Biochemist: The target is a bacterial CENP-V/GFA domain-containing protein: MKIEGGCYCGDVRYESTGEPTAAIQCHCRECQYITGGNPNAIMIVPADGFRFTKGEPKAFARSDLERPVTRLFCPTCGTAIGTRTPNRPDSFIIKIGTLDDPSIYKPQAAIFTIDRQPFHHIPDGLPQFERRAG

The starting nanobody, numbered sequentially along its chain, is: QLQLVESGGGLVQAGGSMRLSCAASGFDFFFTMGWHRQAPGKQRELVAKINYIYTEYDDSVKGRFTISRDNTKNTVYLQMNSLKVEDTAVYYCAASILVDWGLETYWGQGTQVTVSS

Predicted structure:
Amino acid sequence: MKIEGGCYCGDVRYESTGEPTAAIQCHCRECQYITGGNPNAIMIVPADGFRFTKGEPKAFARSDLERPVTRLFCPTCGTAIGTRTPNRPDSFIIKIGTLDDPSIYKPQAAIFTIDRQPFHHIPDGLPQFERRAG
Amino acid sequence: QLQLVESGGGLVQAGGSMRLSCAASGFDFFFTMGWHRQAPGKQRELVAKINYIYTEYDDSVKGRFTISRDNTKNTVYLQMNSLKVEDTAVYYCAASILVDWGLETYWGQGTQVTVSS
């Protein structure tokens, strides 16, 4: 499956040719900072099929954590593009708002609902987990 | 304990139909479920898989096989129509859970499907 996307200003573009492995709605507090208060809607893809096709994102990882995730964003417009995790270097996590066609996103689970705000929506029938799925 | 139990295999005449089932237990949610097959002397190959976003089929079974899943039972099905002798194989159920933002795949014991001419 070929997926394309990029940041709001167009300076950073990417493609993914691997099959998406999961689609998740994450309610954790860290995600709320990244999204501006909403749950984080993400798709997990194979890292070996993911590449930037235009521009270079800037990276951020908290230096006060032992195993921080690395957050990638457009240095020009600030659009959050994706995340790399140290425990799964073979996975890349796409922020679905950067997809050229976000309508392909259909979440399979809501996670970290322990941090859910009263205004967060969780679709009826979607499996919910207070922390990790399962 | 995580367990996958296949059922529905057996002997069928060419041109016939058969439905495989696989019930998964021991985990609350499986992100991907699917079927692989292994013919004698061959490598195990993907037949079909289903996740929330899409289904995928091997080209040799497109139009003849249909994968479906019942999330309330954590059960995946393979409806096999227009069966051919070359579909003869052991069919393995696969199911994946998400661990540390990556999938870990678990396998059933397999069920024999034999297609006779």

Structural biologist: Every structure and effect on binding here is computed, not measured, and reflects a prediction model's judgment of the interface.

Biochemist: What happens with F31A and Y52E together?

Structural biologist: Binder F31 touches target A22, I24, Q108 and A133, while Y52 lies along target K106, P107 and Q108. The variant scores far below the start and cannot be placed reliably. Losing aromatic packing probably hurts, but either mutation could be responsible.

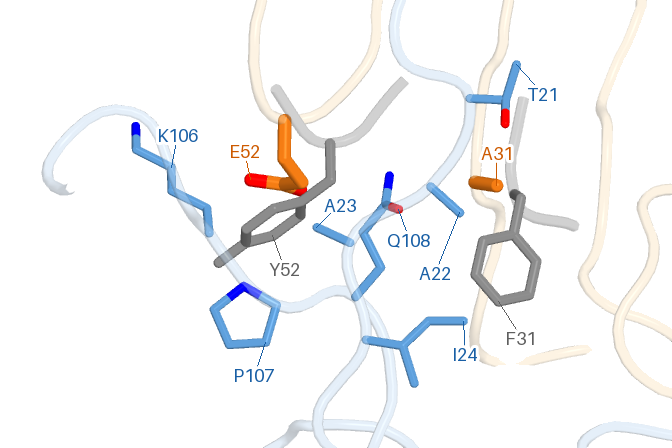
F31A and Y52E near target I24, K106 and Q108, with old side chains gray, new ones orange and target residues blue. These views use one predicted model apiece and draw its polar contacts as dashes; some don't hold up in repeat predictions, and the text doesn't count them.

Biochemist: And F30L with I53L?

Structural biologist: Binder F30 has no consistent partner, and I53 rests against target P20 and M43. This pair is predicted to bind more weakly. Its placement is uncertain, so contacts cannot explain why.

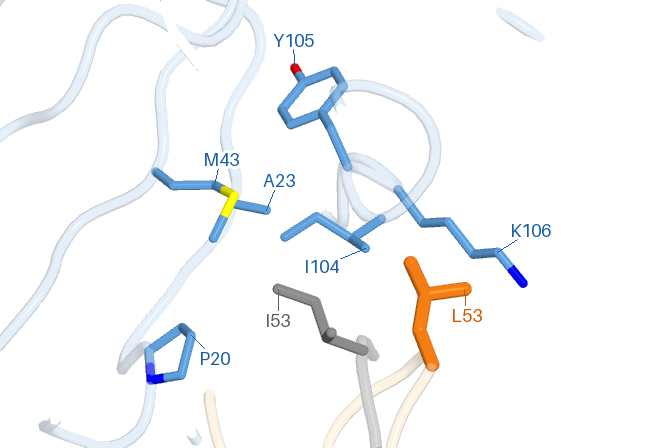
I53L, overlaid on the earlier pose, near target P20 and M43.

Biochemist: What about E104D in CDR3?

Structural biologist: Binder E104 forms a salt bridge with target R88. The variant ranks higher and becomes the baseline. Aspartate keeps that bridge, and another appears between binder K49 and target E19. The shorter acid may seat the nanobody more favorably.

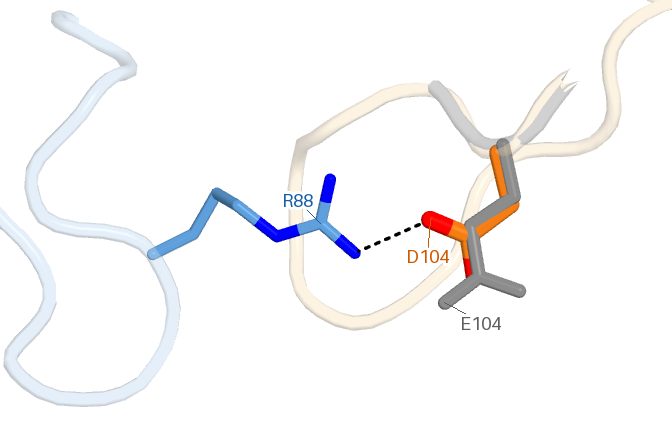
E104D beside target R88.

Biochemist: How does V99Q fare?

Structural biologist: Binder V99 hydrogen-bonds to target R88 through its backbone. The mutation is expected to reduce affinity. That bond survives, but despite some new packing elsewhere, the K49 bridge and binder F31's backbone bond to target Q108 disappear, suggesting an unfavorable shift across the interface.

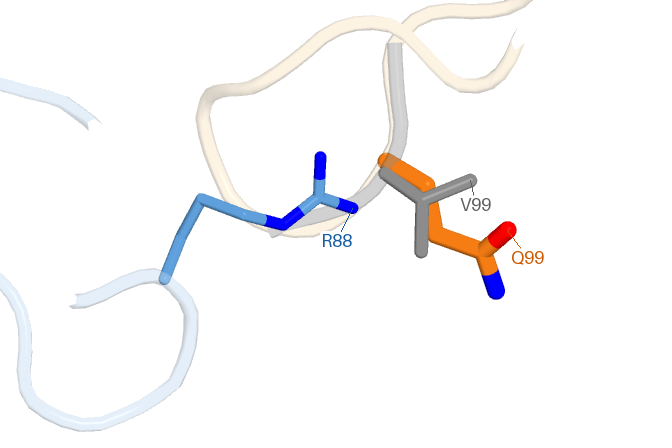
V99Q beside target R88.

Biochemist: Suppose F31L is paired with I53L?

Structural biologist: Binder F31 covers the target patch around A22 and I24, and I53 meets target P20 and M43. The variant scores below the baseline. L31 retains only target I24 and Q108, while L53 moves to target G125 and L126. Reduced packing or a displaced CDR2 could account for it.

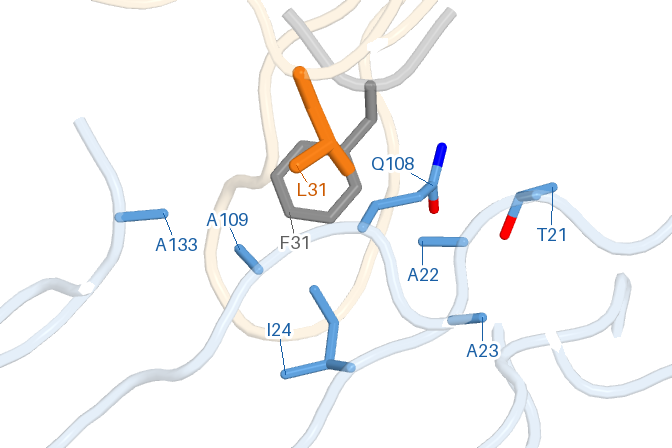
F31L among target A22, I24, Q108 and A133.

Biochemist: What do D28T and I53P do?

Structural biologist: Binder D28 touches target F129 and G134, with I53 still against P20 and M43. Together they give a predicted gain, and both carry forward. T28 keeps target G134, and P53 meets target K106. Binder N51 gains hydrogen bonds to target Q108 and the T21 backbone, while Y52 takes over F31's backbone bond to Q108. Proline may shape CDR2 favorably, though its effect is not separated from threonine's.

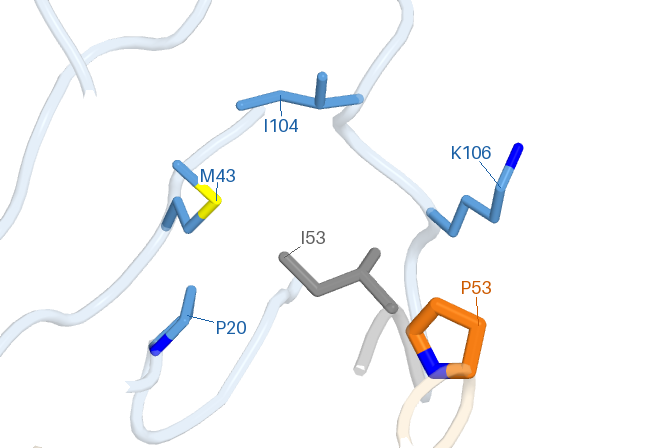
I53P near target P20, M43 and K106.

Biochemist: And L98F?

Structural biologist: Binder L98 leans on target I24. Phenylalanine ranks lower. It reaches target A22 and I44 as well, but binder G102 loses its backbone bond to target R88. The bulkier ring may push CDR3 out of position.

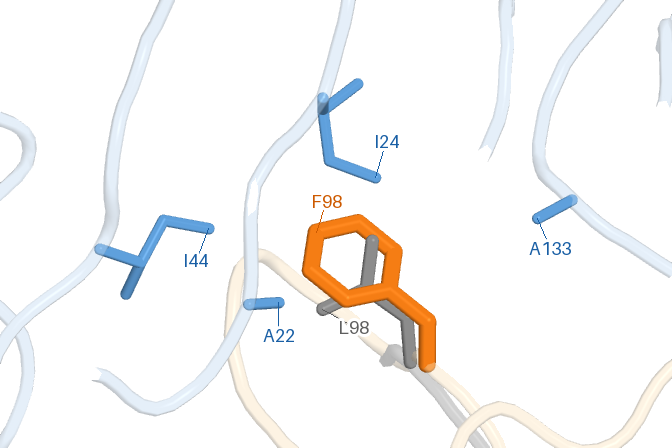
L98F near target A22, I24 and I44.

Biochemist: What about E56T with W101Y?

Structural biologist: Binder E56 sits near target E19, another negative charge. W101 nestles among target I24, I42, I44, T85, I93 and I111. The variant is predicted to bind more tightly and becomes the baseline. T56 hydrogen-bonds to E19. Y101 gives up I24 and I111 but keeps the rest, including a backbone bond to target S91, while G102's bond to R88 is lost. Relieving charge repulsion is a plausible reason, but neither mutation is tested alone.

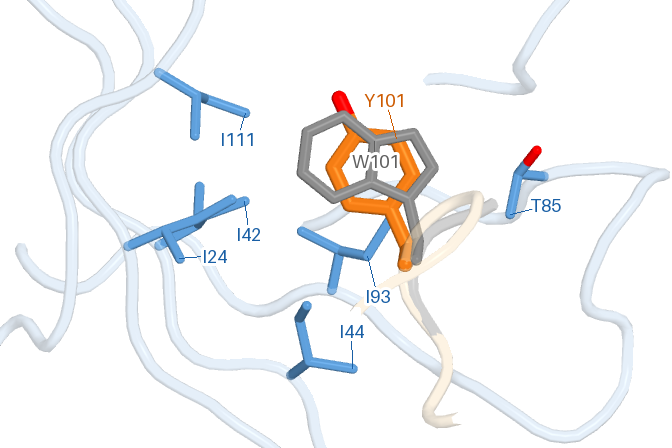
W101Y among target I42, I44, T85 and I93.

Biochemist: How do N51S and P53G compare?

Structural biologist: Binder N51 hydrogen-bonds to target Q108 and the backbone of P20 and T21, while P53 touches target K106. The predicted loss is large. S51 only grazes Q108, and G53 has no lasting contact. Missing hydrogen bonds and a looser loop could both contribute.

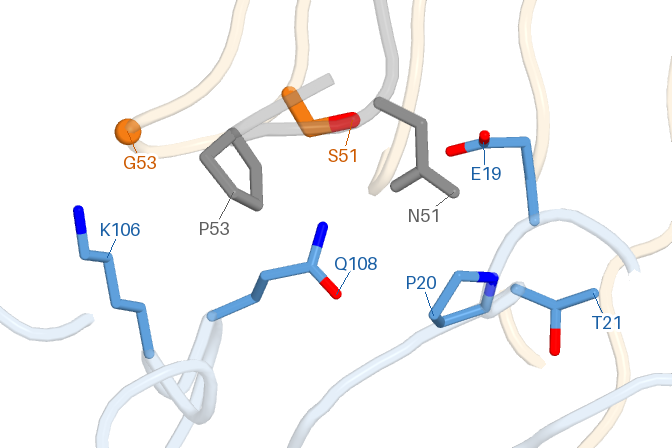
N51S and P53G near target P20, T21, K106 and Q108.

Biochemist: What does F27T do?

Structural biologist: Binder F27 lies against target A133 and G134. The variant scores about level with the baseline, which stays as it is. T27 makes no stable contact, while binder N51 gains a hydrogen bond to target E19. That packing at the target's tail seems dispensable.

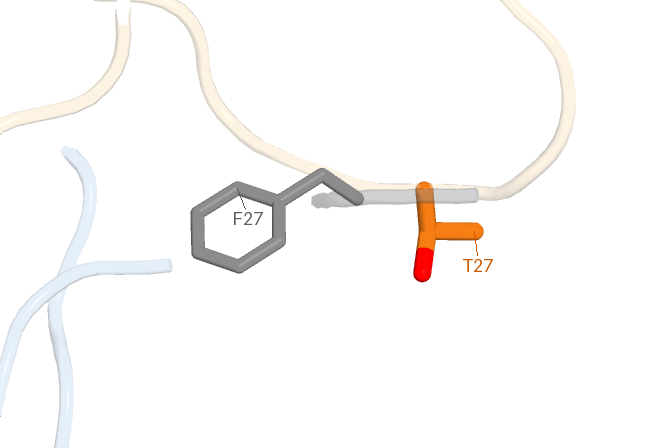
F27T, with the old binder overlaid on the new pose and no target residue close enough to draw.

Biochemist: And F29W with Y54I?

Structural biologist: Binder F29 contacts target Q108, P127 and F129, and Y54 covers target M1, E19 and P20. This variant ranks far lower. W29 loses Q108, I54 disengages, and hydrogen bonds from binder N51 to P20 and T56 to E19 vanish. CDR2's grip seems to suffer, though either mutation could contribute.

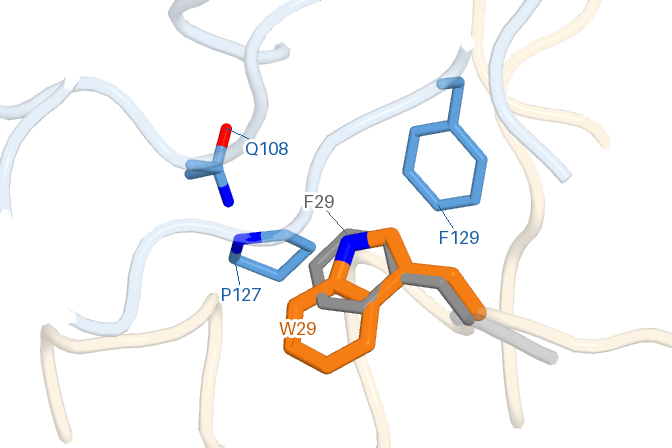
F29W near target Q108, P127 and F129.

Biochemist: What about F29V alone?

Structural biologist: Binder F29 again starts against target Q108, P127 and F129. Valine is expected to reduce affinity. It keeps P127 and F129 but misses Q108, as tryptophan does, so phenylalanine may fit best. A new salt bridge from binder D100 to target R132 apparently cannot compensate.

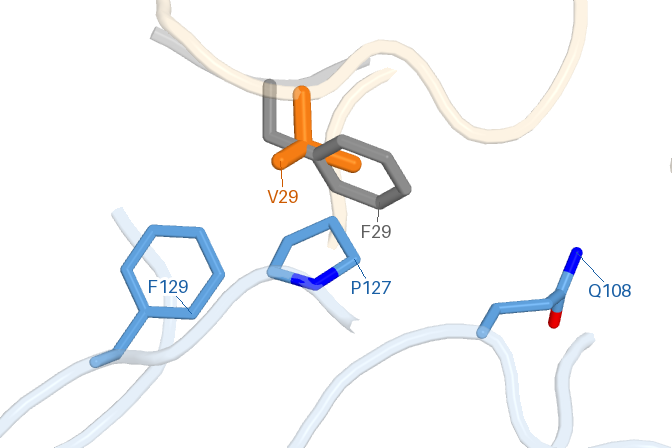
F29V near target Q108, P127 and F129.

Biochemist: And N51S by itself?

Structural biologist: Binder N51 links target P20, T21 and Q108. Serine scores far below the baseline, even with P53 retained. It merely brushes T21 and Q108, and neighboring binder Y52 and Y54 lose packing. Serine is probably too short to replace the amide's hydrogen bonds.

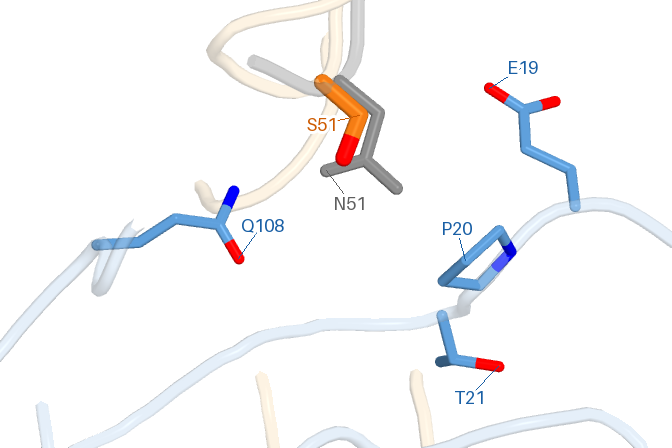
N51S near target P20, T21 and Q108.

Biochemist: How about D100S with L103G?

Structural biologist: Binder D100 touches target N87, and L103 touches target T21. The pair is predicted to bind much more weakly. No dependable pose emerges, so lost packing or a floppier CDR3 is only a guess.

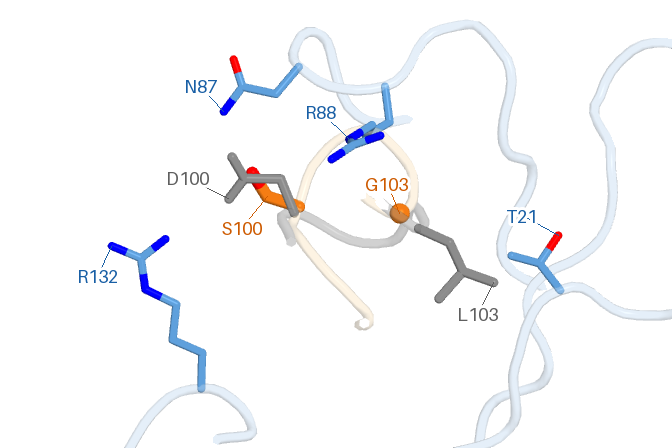
D100S and L103G, overlaid on the earlier pose, near target T21 and N87.

Biochemist: What happens with N51F?

Structural biologist: Binder N51 supplies those hydrogen bonds to target P20, T21 and Q108. Phenylalanine brings a large predicted loss. Its ring meets target T21, A22 and Q108 but cannot form those bonds, and the K49 bridge and Y52's backbone bond also go. Together with serine, this suggests the position needs both asparagine's reach and its polarity.

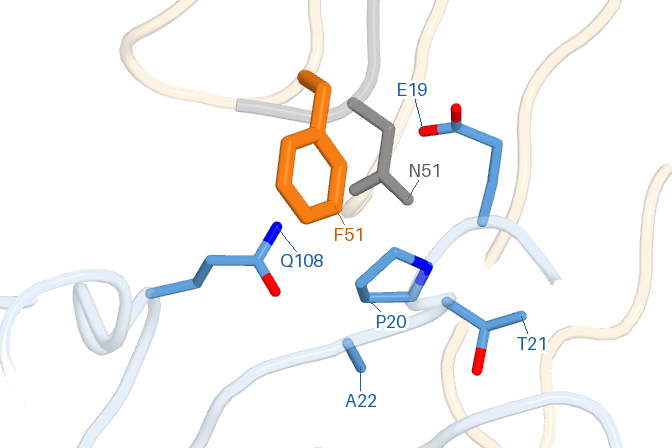
N51F near target T21, A22 and Q108.

Biochemist: Which design ranks highest overall?

Structural biologist: The one carrying D28T, I53P, E56T, W101Y and E104D. It scores far above the start, with a confidently predicted interface: QLQLVESGGGLVQAGGSMRLSCAASGFTFFFTMGWHRQAPGKQRELVAKINYPYTTYDDSVKGRFTISRDNTKNTVYLQMNSLKVEDTAVYYCAASILVDYGLDTYWGQGTQVTVSS

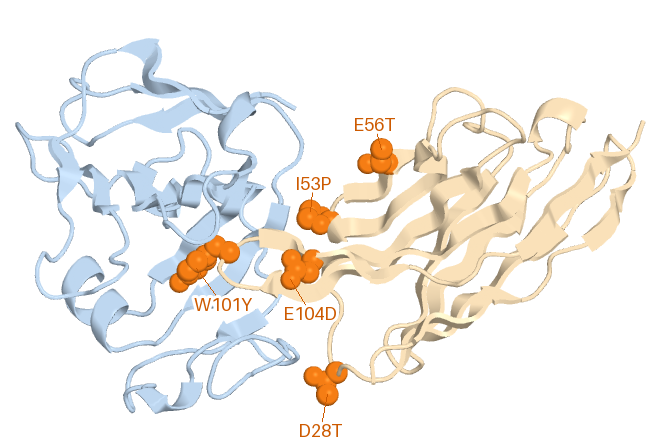
The final complex, with the target pale blue, the binder pale orange and side chains that differ from the start as orange spheres.

Biochemist: So what does this target want from a binder?

Structural biologist: In CDR2, the predictions favor asparagine at 51, bonding to target P20, T21 and Q108, followed by Y52, P53 and Y54 for packing. Target E19 appears to prefer positive or neutral polar partners, such as binder K49 and T56. In CDR1, phenylalanines at 29 and 31 are favored around target Q108, while position 27 tolerates threonine. In CDR3, the favored design sets an aromatic residue at 101 against target I42, I44 and I93, and aspartate at 104 against target R88.

The predictions disfavor serine or phenylalanine at binder position 51, valine at 29, phenylalanine at 98 and glutamine at 99. Paired mutations also caution, less specifically, against removing the rings at 31, 52 and 54, placing an acid at 56, or trimming 100 and 103 together.